Mutating a minibinder against a cupin domain

The target is a cupin type-2 domain-containing protein, and the sequence used here may be just one domain of it. The binding site is a patch of exposed, mostly hydrophobic strand residues together with the loops around them.

Target sequence: MKVFHGRAAGAVSERRSDTFTGTVWADPVMPATNGVTINTVFFAPGGRTYWHTHEYGQVLQVTAGQGWICLDGEAPQPIRQGDIVFIGPNERHWHGASEGSYMVHIATSIGKGTWQEEVAEQDYPATARASA

Starting minibinder, 94 residues: SEEVIIETEDLNGLTKKEVVNLLKKYGFHAEIYPPAEEDDDDDDDDDDGYRRKAILMVEYLNKNGEVVPASAFLLEVDDDRVTPREPYKIVRKQ

Predicted complex (target, then binder):
Amino acid sequence: MKVFHGRAAGAVSERRSDTFTGTVWADPVMPATNGVTINTVFFAPGGRTYWHTHEYGQVLQVTAGQGWICLDGEAPQPIRQGDIVFIGPNERHWHGASEGSYMVHIATSIGKGTWQEEVAEQDYPATARASA
Amino acid sequence: SEEVIIETEDLNGLTKKEVVNLLKKYGFHAEIYPPAEEDDDDDDDDDDGYRRKAILMVEYLNKNGEVVPASAFLLEVDDDRVTPREPYKIVRKQ
């Protein structure tokens, strides 16, 4: 059994830029341990991941704000504080804050992650309307 | 090389505008989402989950003019006043 304590006082958050659009920071909570990684991710309005997969899936726990989850080939779906998203193995997806809000989520990633292309501006919803 | 340190407890009870101004005074650049409202003294337009929290993103410019992140924080908000949940430090190297 291991206990992973929260971010130490004075620790710097990691700015994410290579596989994220917009302003995104992350705090590592649990480094890769038996193939599982946990991060707290802070998205400013419009901030989002690139398209990506996780070998054995991913769980997102939205702790504040609101945003989008999008499976490849489907319309983006709104998510908000209190929601839990289960993403299956190798499901190609992206997630991020809505244009009019921030979002914070805990991301539990299982197995190897594979990052792909940036989400095109036209694929990012400009309105708060639910999936169409 | 002295460090500038602001403890998150020093933010307790400040408005969003006061937080940004305090951090600017100490050489940081800070963004709060959702932002402080202009001329807003009215508290009756709330969306409980959205407006009861905010993220604070803090960075600074180093001597080369490069943006360096300090930290991101989740804050509780009541009546536009923030309450930090955890005793973190906001650190800038001079």

Target W25, F42, A64 and V104 form the strand surface of the site. To one side is the loop running from R7 to R15, and to the other is the loop carrying G100, S101 and Y102. The binder meets this surface mainly with its third and fourth strands.

All structures and binding effects here are computed rather than measured, and they may be mistaken. Each round mutates the parent sequence, meaning the best design so far, and is judged against it.

Round 1. Y33I/Y50S/I55F/L74W is predicted to be very harmful. In the parent, binder Y33 rests on target A44 and P45, Y50 hydrogen bonds to the G100 backbone, I55 lies against F42 and Y102, and L74 covers A64. The mutant cannot be placed reliably on the target. Removing two aromatic rings while enlarging two neighboring strand residues could plausibly spoil the fit, but no one mutation can be blamed.

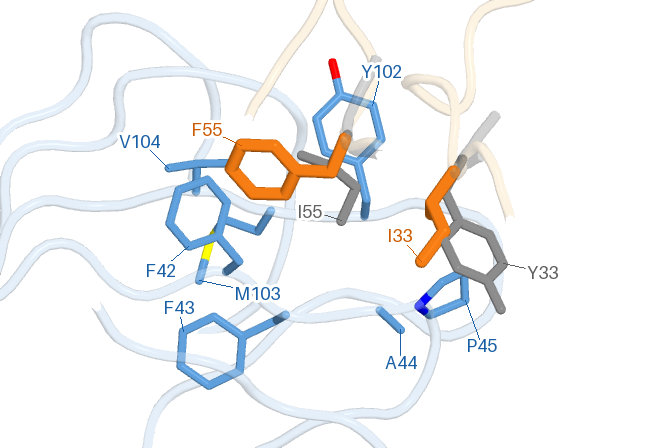
Binder I55F and Y33I laid onto the parent's pose near target F42, A44, P45 and Y102, with old side chains in gray, new ones in orange and target residues in blue. Here and below, any dashes link polar atoms that lie close in one sampled model; the text counts only contacts that most of the models share.

Round 2. With A72G, predicted binding is weaker. The alanine, on the binder's fourth strand, sets its methyl group against target W25 and F42 while its backbone hydrogen bonds to R7 and S13. Glycine keeps the hydrogen bonds but loses the aromatic contacts, and a new contact between binder E59 and W25 does not compensate. The methyl probably fills a small hydrophobic space, and glycine may also loosen the strand.

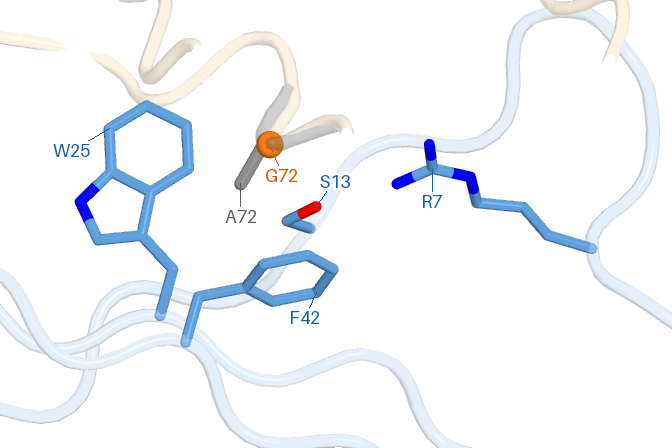
Binder A72G with target R7, S13, W25 and F42.

Round 3. G49Q/K53V/M57L/K89L makes predicted binding much weaker. The parent's M57 spreads across target T23, W25, F42 and A44, K53 lies against A64 and Q81, K89 meets A9, and G49 only grazes Q81. No dependable complex emerges for the mutant. Branched leucine may follow the surface less well than flexible methionine, though the other three mutations could equally be responsible.

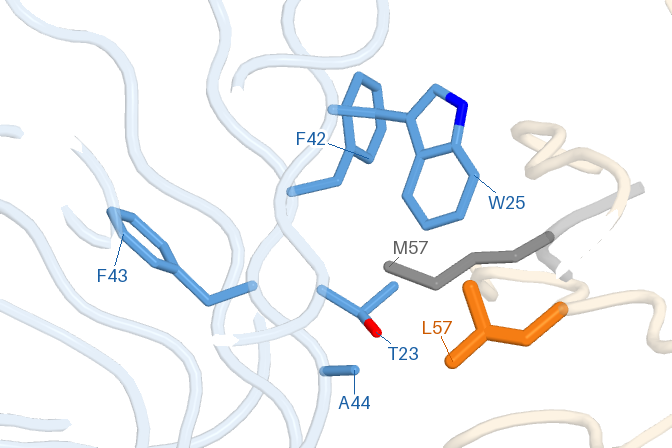
Binder M57L with target T23, W25, F42 and A44.

Round 4. Y50F/A72P/L74I/P87L is predicted to do serious harm. Binder Y50 loses the hydroxyl that bonds to the target G100 backbone, L74 changes shape over A64, and P87 has only a marginal contact with A9 to give up. The mutant's position on the target is uncertain. Proline at 72 is a reasonable suspect, since it lacks an amide hydrogen and suits strands poorly, and the parent's backbone here bonds to target R7 and S13.

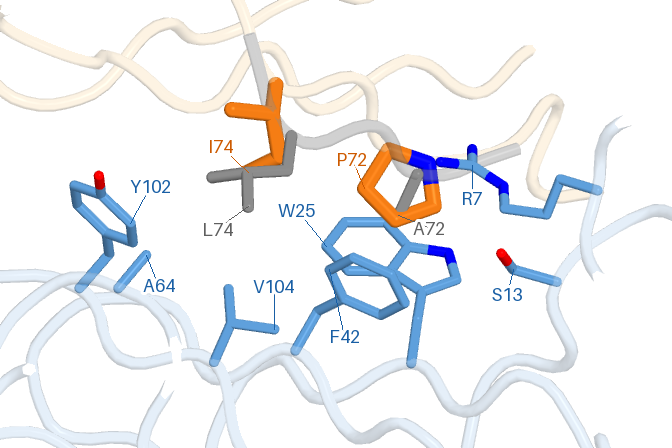
Binder A72P and L74I with target R7, S13, W25, F42 and A64.

Round 5. S71A is predicted to be harmless, with no real gain either. The serine, on the fourth strand, hydrogen bonds to the target A11 backbone, whereas alanine only brushes S13 and W25. Elsewhere, binder E59 picks up W25 and Y88 picks up A8. The hydrogen bond seems dispensable, perhaps because water can satisfy the same groups. The parent sequence is kept.

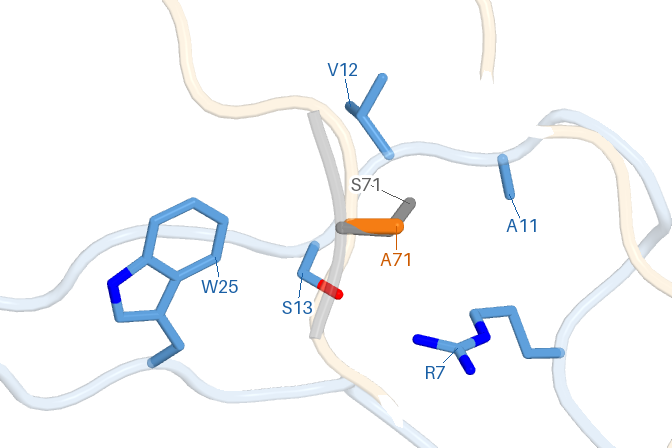
Binder S71A with target A11, V12, S13 and W25.

Round 6. For I55W/E59D/A70M/F73Q, predicted binding is far weaker. In the parent, I55 sits against target F42 and Y102, E59 forms a salt bridge with R15, A70 pairs backbone to backbone with S13, and F73 lies along R7. The mutant has no trustworthy binding mode. Tryptophan may be too large, aspartate too short or glutamine a poor substitute for a flat ring, and this round cannot separate those possibilities.

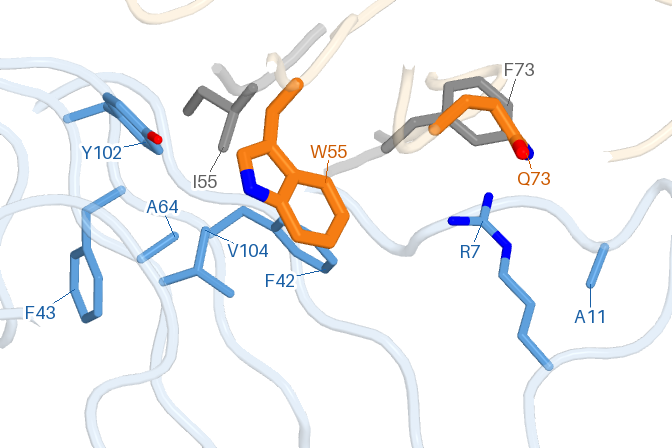
Binder I55W and F73Q with target R7, F42, Y102 and V104.

Round 7. A72Y, on its own, is predicted to be very harmful. The alanine's methyl already reaches target W25 and F42, and with tyrosine in its place the binder cannot be positioned with any certainty. Read alongside the glycine result, this suggests a space with room for a methyl but not for a ring.

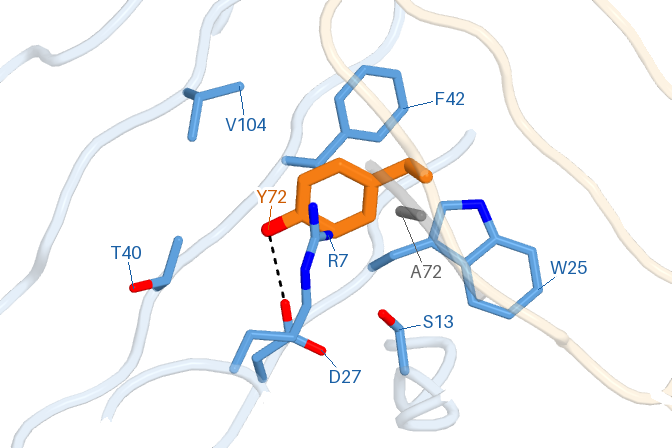
Binder A72Y with target R7, S13, W25 and F42.

Round 8. I55L gives stronger predicted binding. On the binder's third strand, leucine retains the isoleucine's contacts with target F42 and Y102 and also reaches V104. Binder L74 gains Y102 and E59 gains W25, while Y50 loses its backbone hydrogen bond to Y102 and M57 comes off F42. The two side chains are the same size, so moving the branch outward probably gives a better fit to this hydrophobic patch. I55L enters the parent sequence.

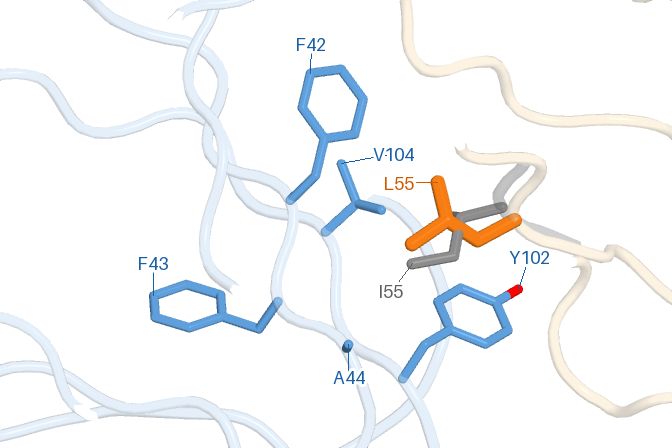
Binder I55L with target F42, Y102 and V104.

Round 9. Y50K/K53D/L74V/Y88R leaves predicted binding about the same, although the pose shifts. Binder Y50 and K53 touch the target only lightly in this parent. K50 makes no lasting contact, and D53 bonds through its backbone to target Y102. V74 keeps A64 but gives up Y102 and V104, and R88 stays against R7 despite the like charges. Binder A36 gains contacts with Q66 and S101 as P34 leaves Y102. Gains and losses may cancel, and the mutations are not kept.

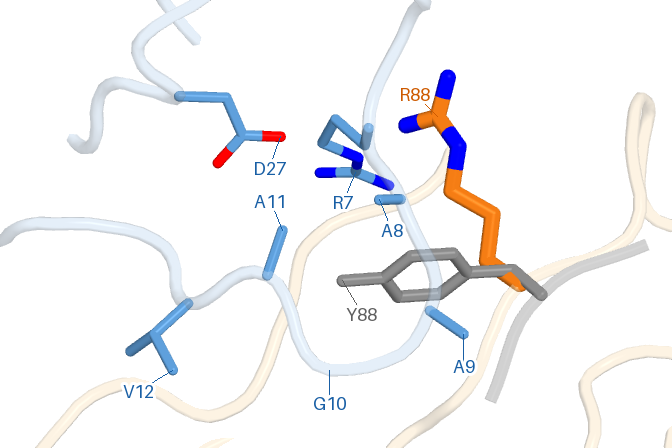
Binder Y88R with target R7, A8 and A9.

Round 10. P34L is predicted to be helpful. The proline, in the loop after the binder's second strand, rests on target Y102, yet leucine merely skims G100, S101 and Y102. The new interactions appear two residues along, where the backbone of binder A36 hydrogen bonds to Q66 and S101. Removing proline's constraint may let the loop settle better against the target. P34L is carried forward.

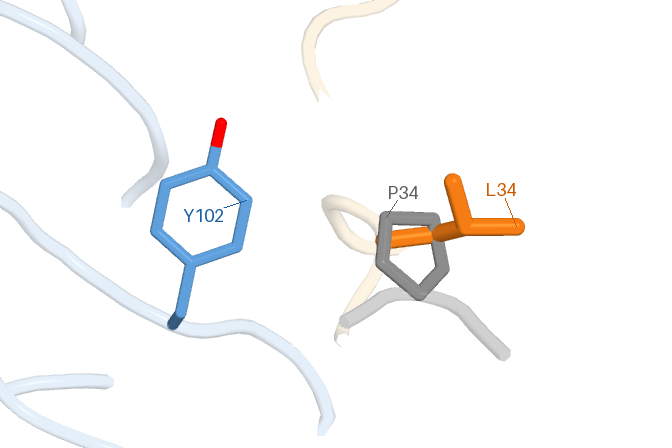
Binder P34L with target Y102.

Round 11. Predicted binding weakens with P35S/A54L/V68A/F73A. Binder position 35 stays on target Y102 and 54 remains marginal, but A68 loses a faint contact with R15, and A73 hardly reaches the R7 that phenylalanine lay along. Binder V67 and P69 also lose R15, and L55 loses V104. There are gains, including a backbone pairing of L34 with Y102. The thinner contact around the two target arginines is a plausible cause, though no mutation is isolated.

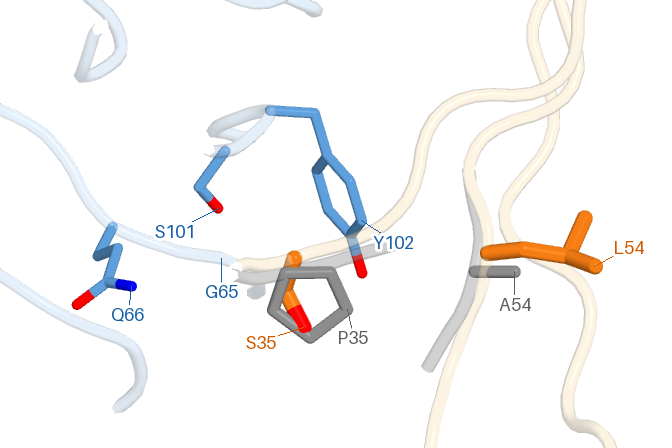
Binder P35S and A54L with target Q66, S101 and Y102.

Round 12. T8A is predicted to be neutral. Neither side chain makes steady contact with the target from this binder loop. The model does lose the backbone hydrogen bonds from binder A36 to target Q66 and S101, and from A70 to S13. That these go at no evident cost is a reason not to lean too hard on the A36 bonds as the explanation for P34L. The parent stands.

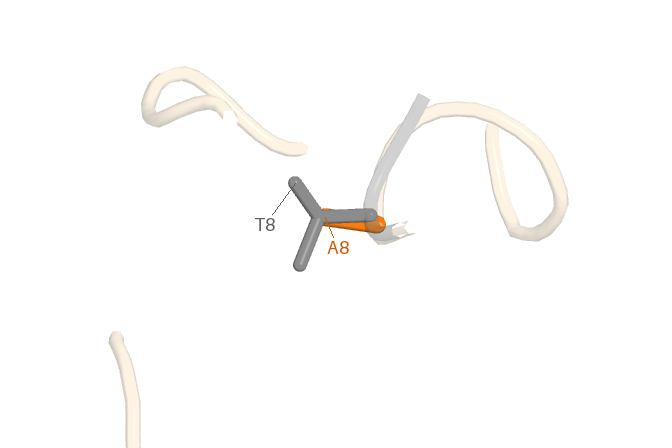
Binder T8A, with no target residue close enough to be drawn.

Round 13. With L22F, predicted binding is essentially unchanged. The position lies in the binder's first helix, and neither residue engages the target. Binder F73 loses its contact with target R7 without apparent penalty, so that contact alone may not account for round 11. The mutation is dropped.

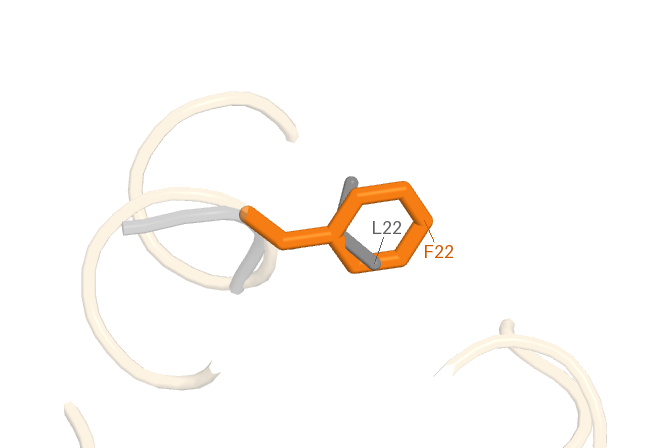
Binder L22F, with no target residue near enough to show.

Round 14. M57F is predicted to be severely harmful. In this parent the methionine, on the third strand, lies on target T23 and W25, and phenylalanine keeps those and adds F42 and A44. Binder L74 gains V104 too, so the local contacts do not explain the result. However, binder Y33 leaves Y102, and A36 loses its bonds to Q66 and S101. The rigid ring may force a less favorable seating of the whole binder.

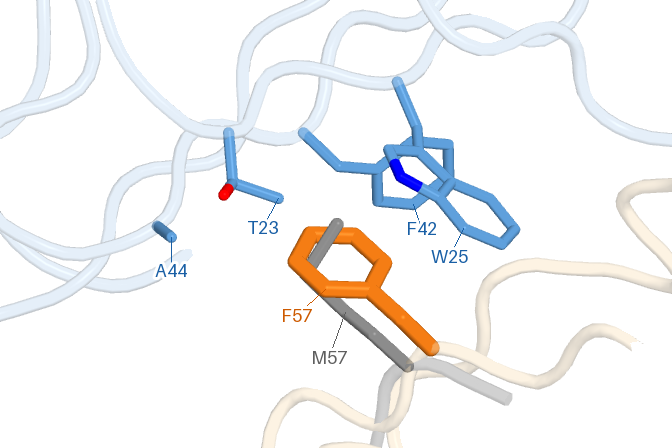
Binder M57F with target T23, W25, F42 and A44.

Round 15. L34Q/K53F/L55Q/K89H yields much weaker predicted binding. Binder position 34 remains peripheral, and 53 keeps its backbone bond to target Y102. Q55 still meets F42 and Y102 and bonds to the F43 backbone, but no longer reaches V104. H89 all but loses the lysine's contact with A9 and its backbone pairing with G10, and binder A36 and V67 lose bonds to S101 and R15. Burying a polar amide at 55 is a likely cost, though the loosening at 89 could matter as well.

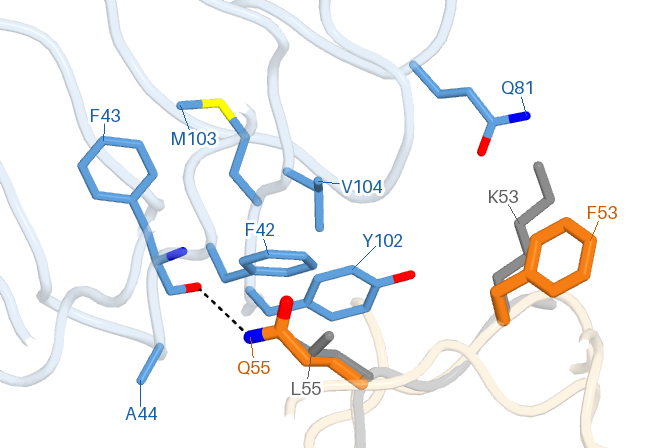
Binder L55Q and K53F with target F42, F43, Q81, Y102 and V104.

Round 16. P35Y/M57K/S71Y/F73W is predicted to harm binding greatly. The parent has P35 on target Y102, M57 on T23 and W25, S71 bonded to the A11 backbone and F73 against R7. The mutant finds no convincing position. Three bulkier aromatics and a charge on a hydrophobic surface offer several possible reasons, none tested separately.

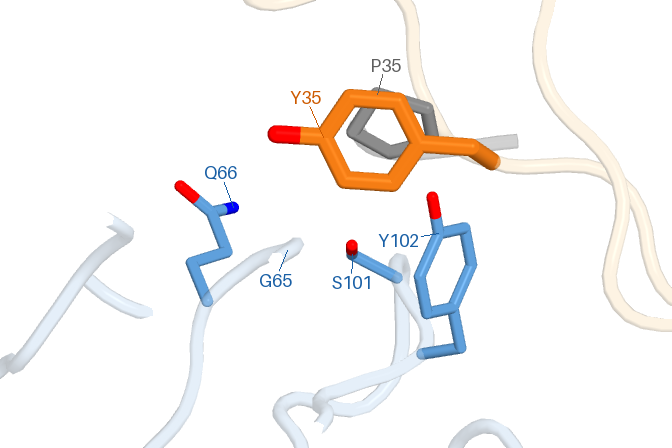
Binder P35Y with target Q66, S101 and Y102.

Round 17. K53A is harmless in the prediction, but no better than the parent. This third-strand residue hydrogen bonds to target Y102 through its backbone, which alanine does too. Binder Y88 and K89 gain contacts with A9, while A36 loses its bond to Q66. The lysine side chain appears to contribute little, and the parent is retained.

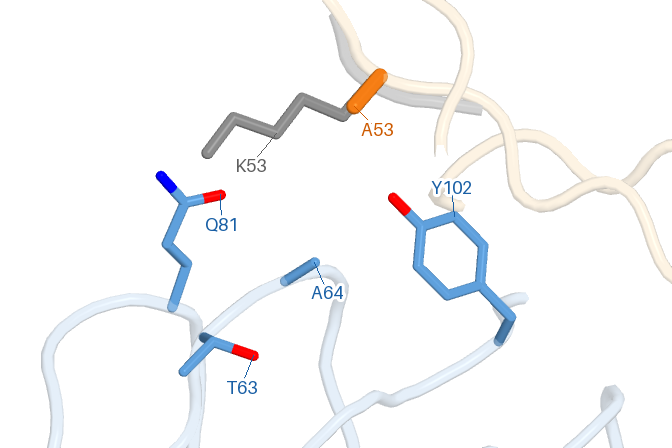
Binder K53A with target A64, Q81 and Y102.

Round 18. A36E/S71A/L74V/P84V strengthens predicted binding. Binder position 36 trades its bonds to target Q66 and S101 for contact and backbone pairing with G100. A71 gives up the bond to A11, V74 keeps A64 but leaves Y102, and position 84 has no steady contact before or after. Binder P35 gains S101, V68 gains V12 and P69 pairs its backbone with S13, while V67 and P69 lose R15 and L55 loses V104. The benefit may come from a small resettling along both target loops. All four mutations join the parent sequence.

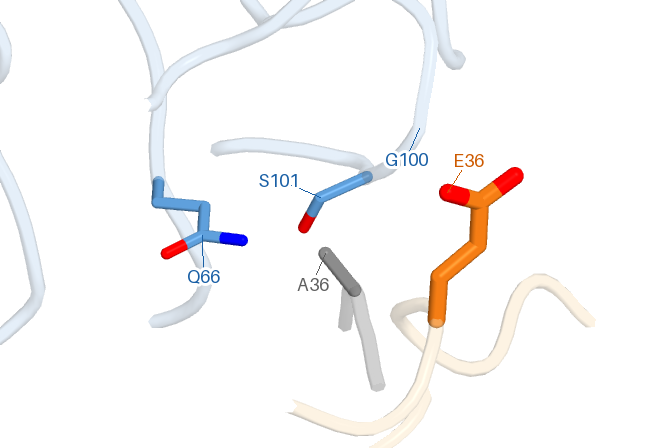
Binder A36E with target Q66, G100 and S101.

Round 19. E36A, a reversion, makes no appreciable difference to predicted binding. Alanine loses the pairing with target G100 and only grazes Q66, G100 and S101, while binder P35 leaves S101 and Y88 leaves A8. The glutamate therefore seems unnecessary for the previous gain, which probably lies with some combination of the other three mutations. The parent keeps E36.

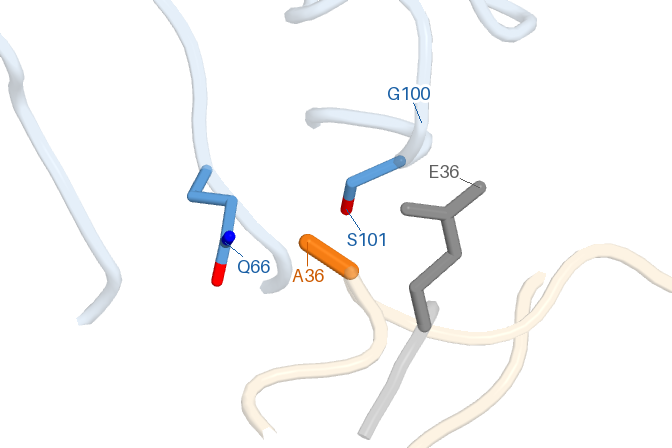
Binder E36A with target Q66, G100 and S101.

The best design overall is the one from round 18, which carries P34L/A36E/I55L/S71A/L74V/P84V. Its predicted binding is much stronger than that of the starting design, and its interface is modelled with confidence.

Final sequence: SEEVIIETEDLNGLTKKEVVNLLKKYGFHAEIYLPEEEDDDDDDDDDDGYRRKALLMVEYLNKNGEVVPAAAFVLEVDDDRVTVREPYKIVRKQ

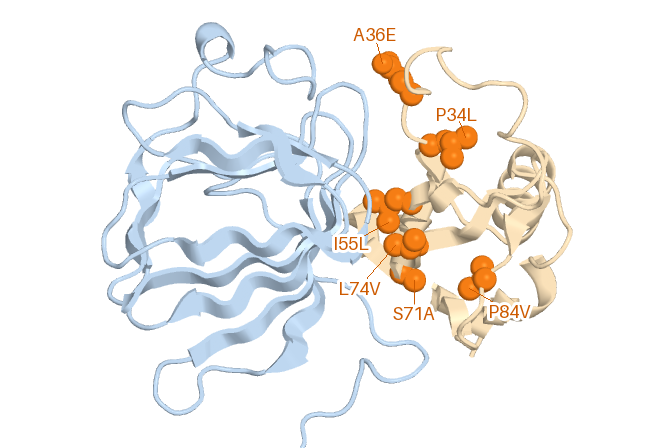
The whole final complex, with the target in pale blue, the binder in pale orange and the side chains that differ from the start as orange spheres.

For this target, the predictions favor closely fitted, nonaromatic hydrophobic side chains at the center of the interface. The clearest preferences are leucine at binder 55 against target F42 and Y102, methionine at 57 over T23 and W25, and alanine at 72 against W25 and F42. Leucine or valine serves at 74 over target A64. Glycine or tyrosine at 72 and phenylalanine at 57 are each predicted to be harmful alone. Aromatics at 55 or 74, glutamine at 55 and lysine at 57 are also best avoided, though they appear only in combinations.

Around that center, the favored design follows the target's loops with backbone hydrogen bonds: binder P69 to target S13, A72 to R7, K89 to G10, K53 to Y102 and E36 to G100. Leucine is preferred to proline at binder 34, and alanine is tolerated at 36, 53 and 71. The design also keeps binder Y33 on target A44, P45 and Y102, the salt bridge from E59 to R15, and F73 and Y88 against R7, although none of those residues is tested singly. Overall, the predictions favor a snug center and a backbone that can meet both loops over added bulk, even when that bulk touches more of the target.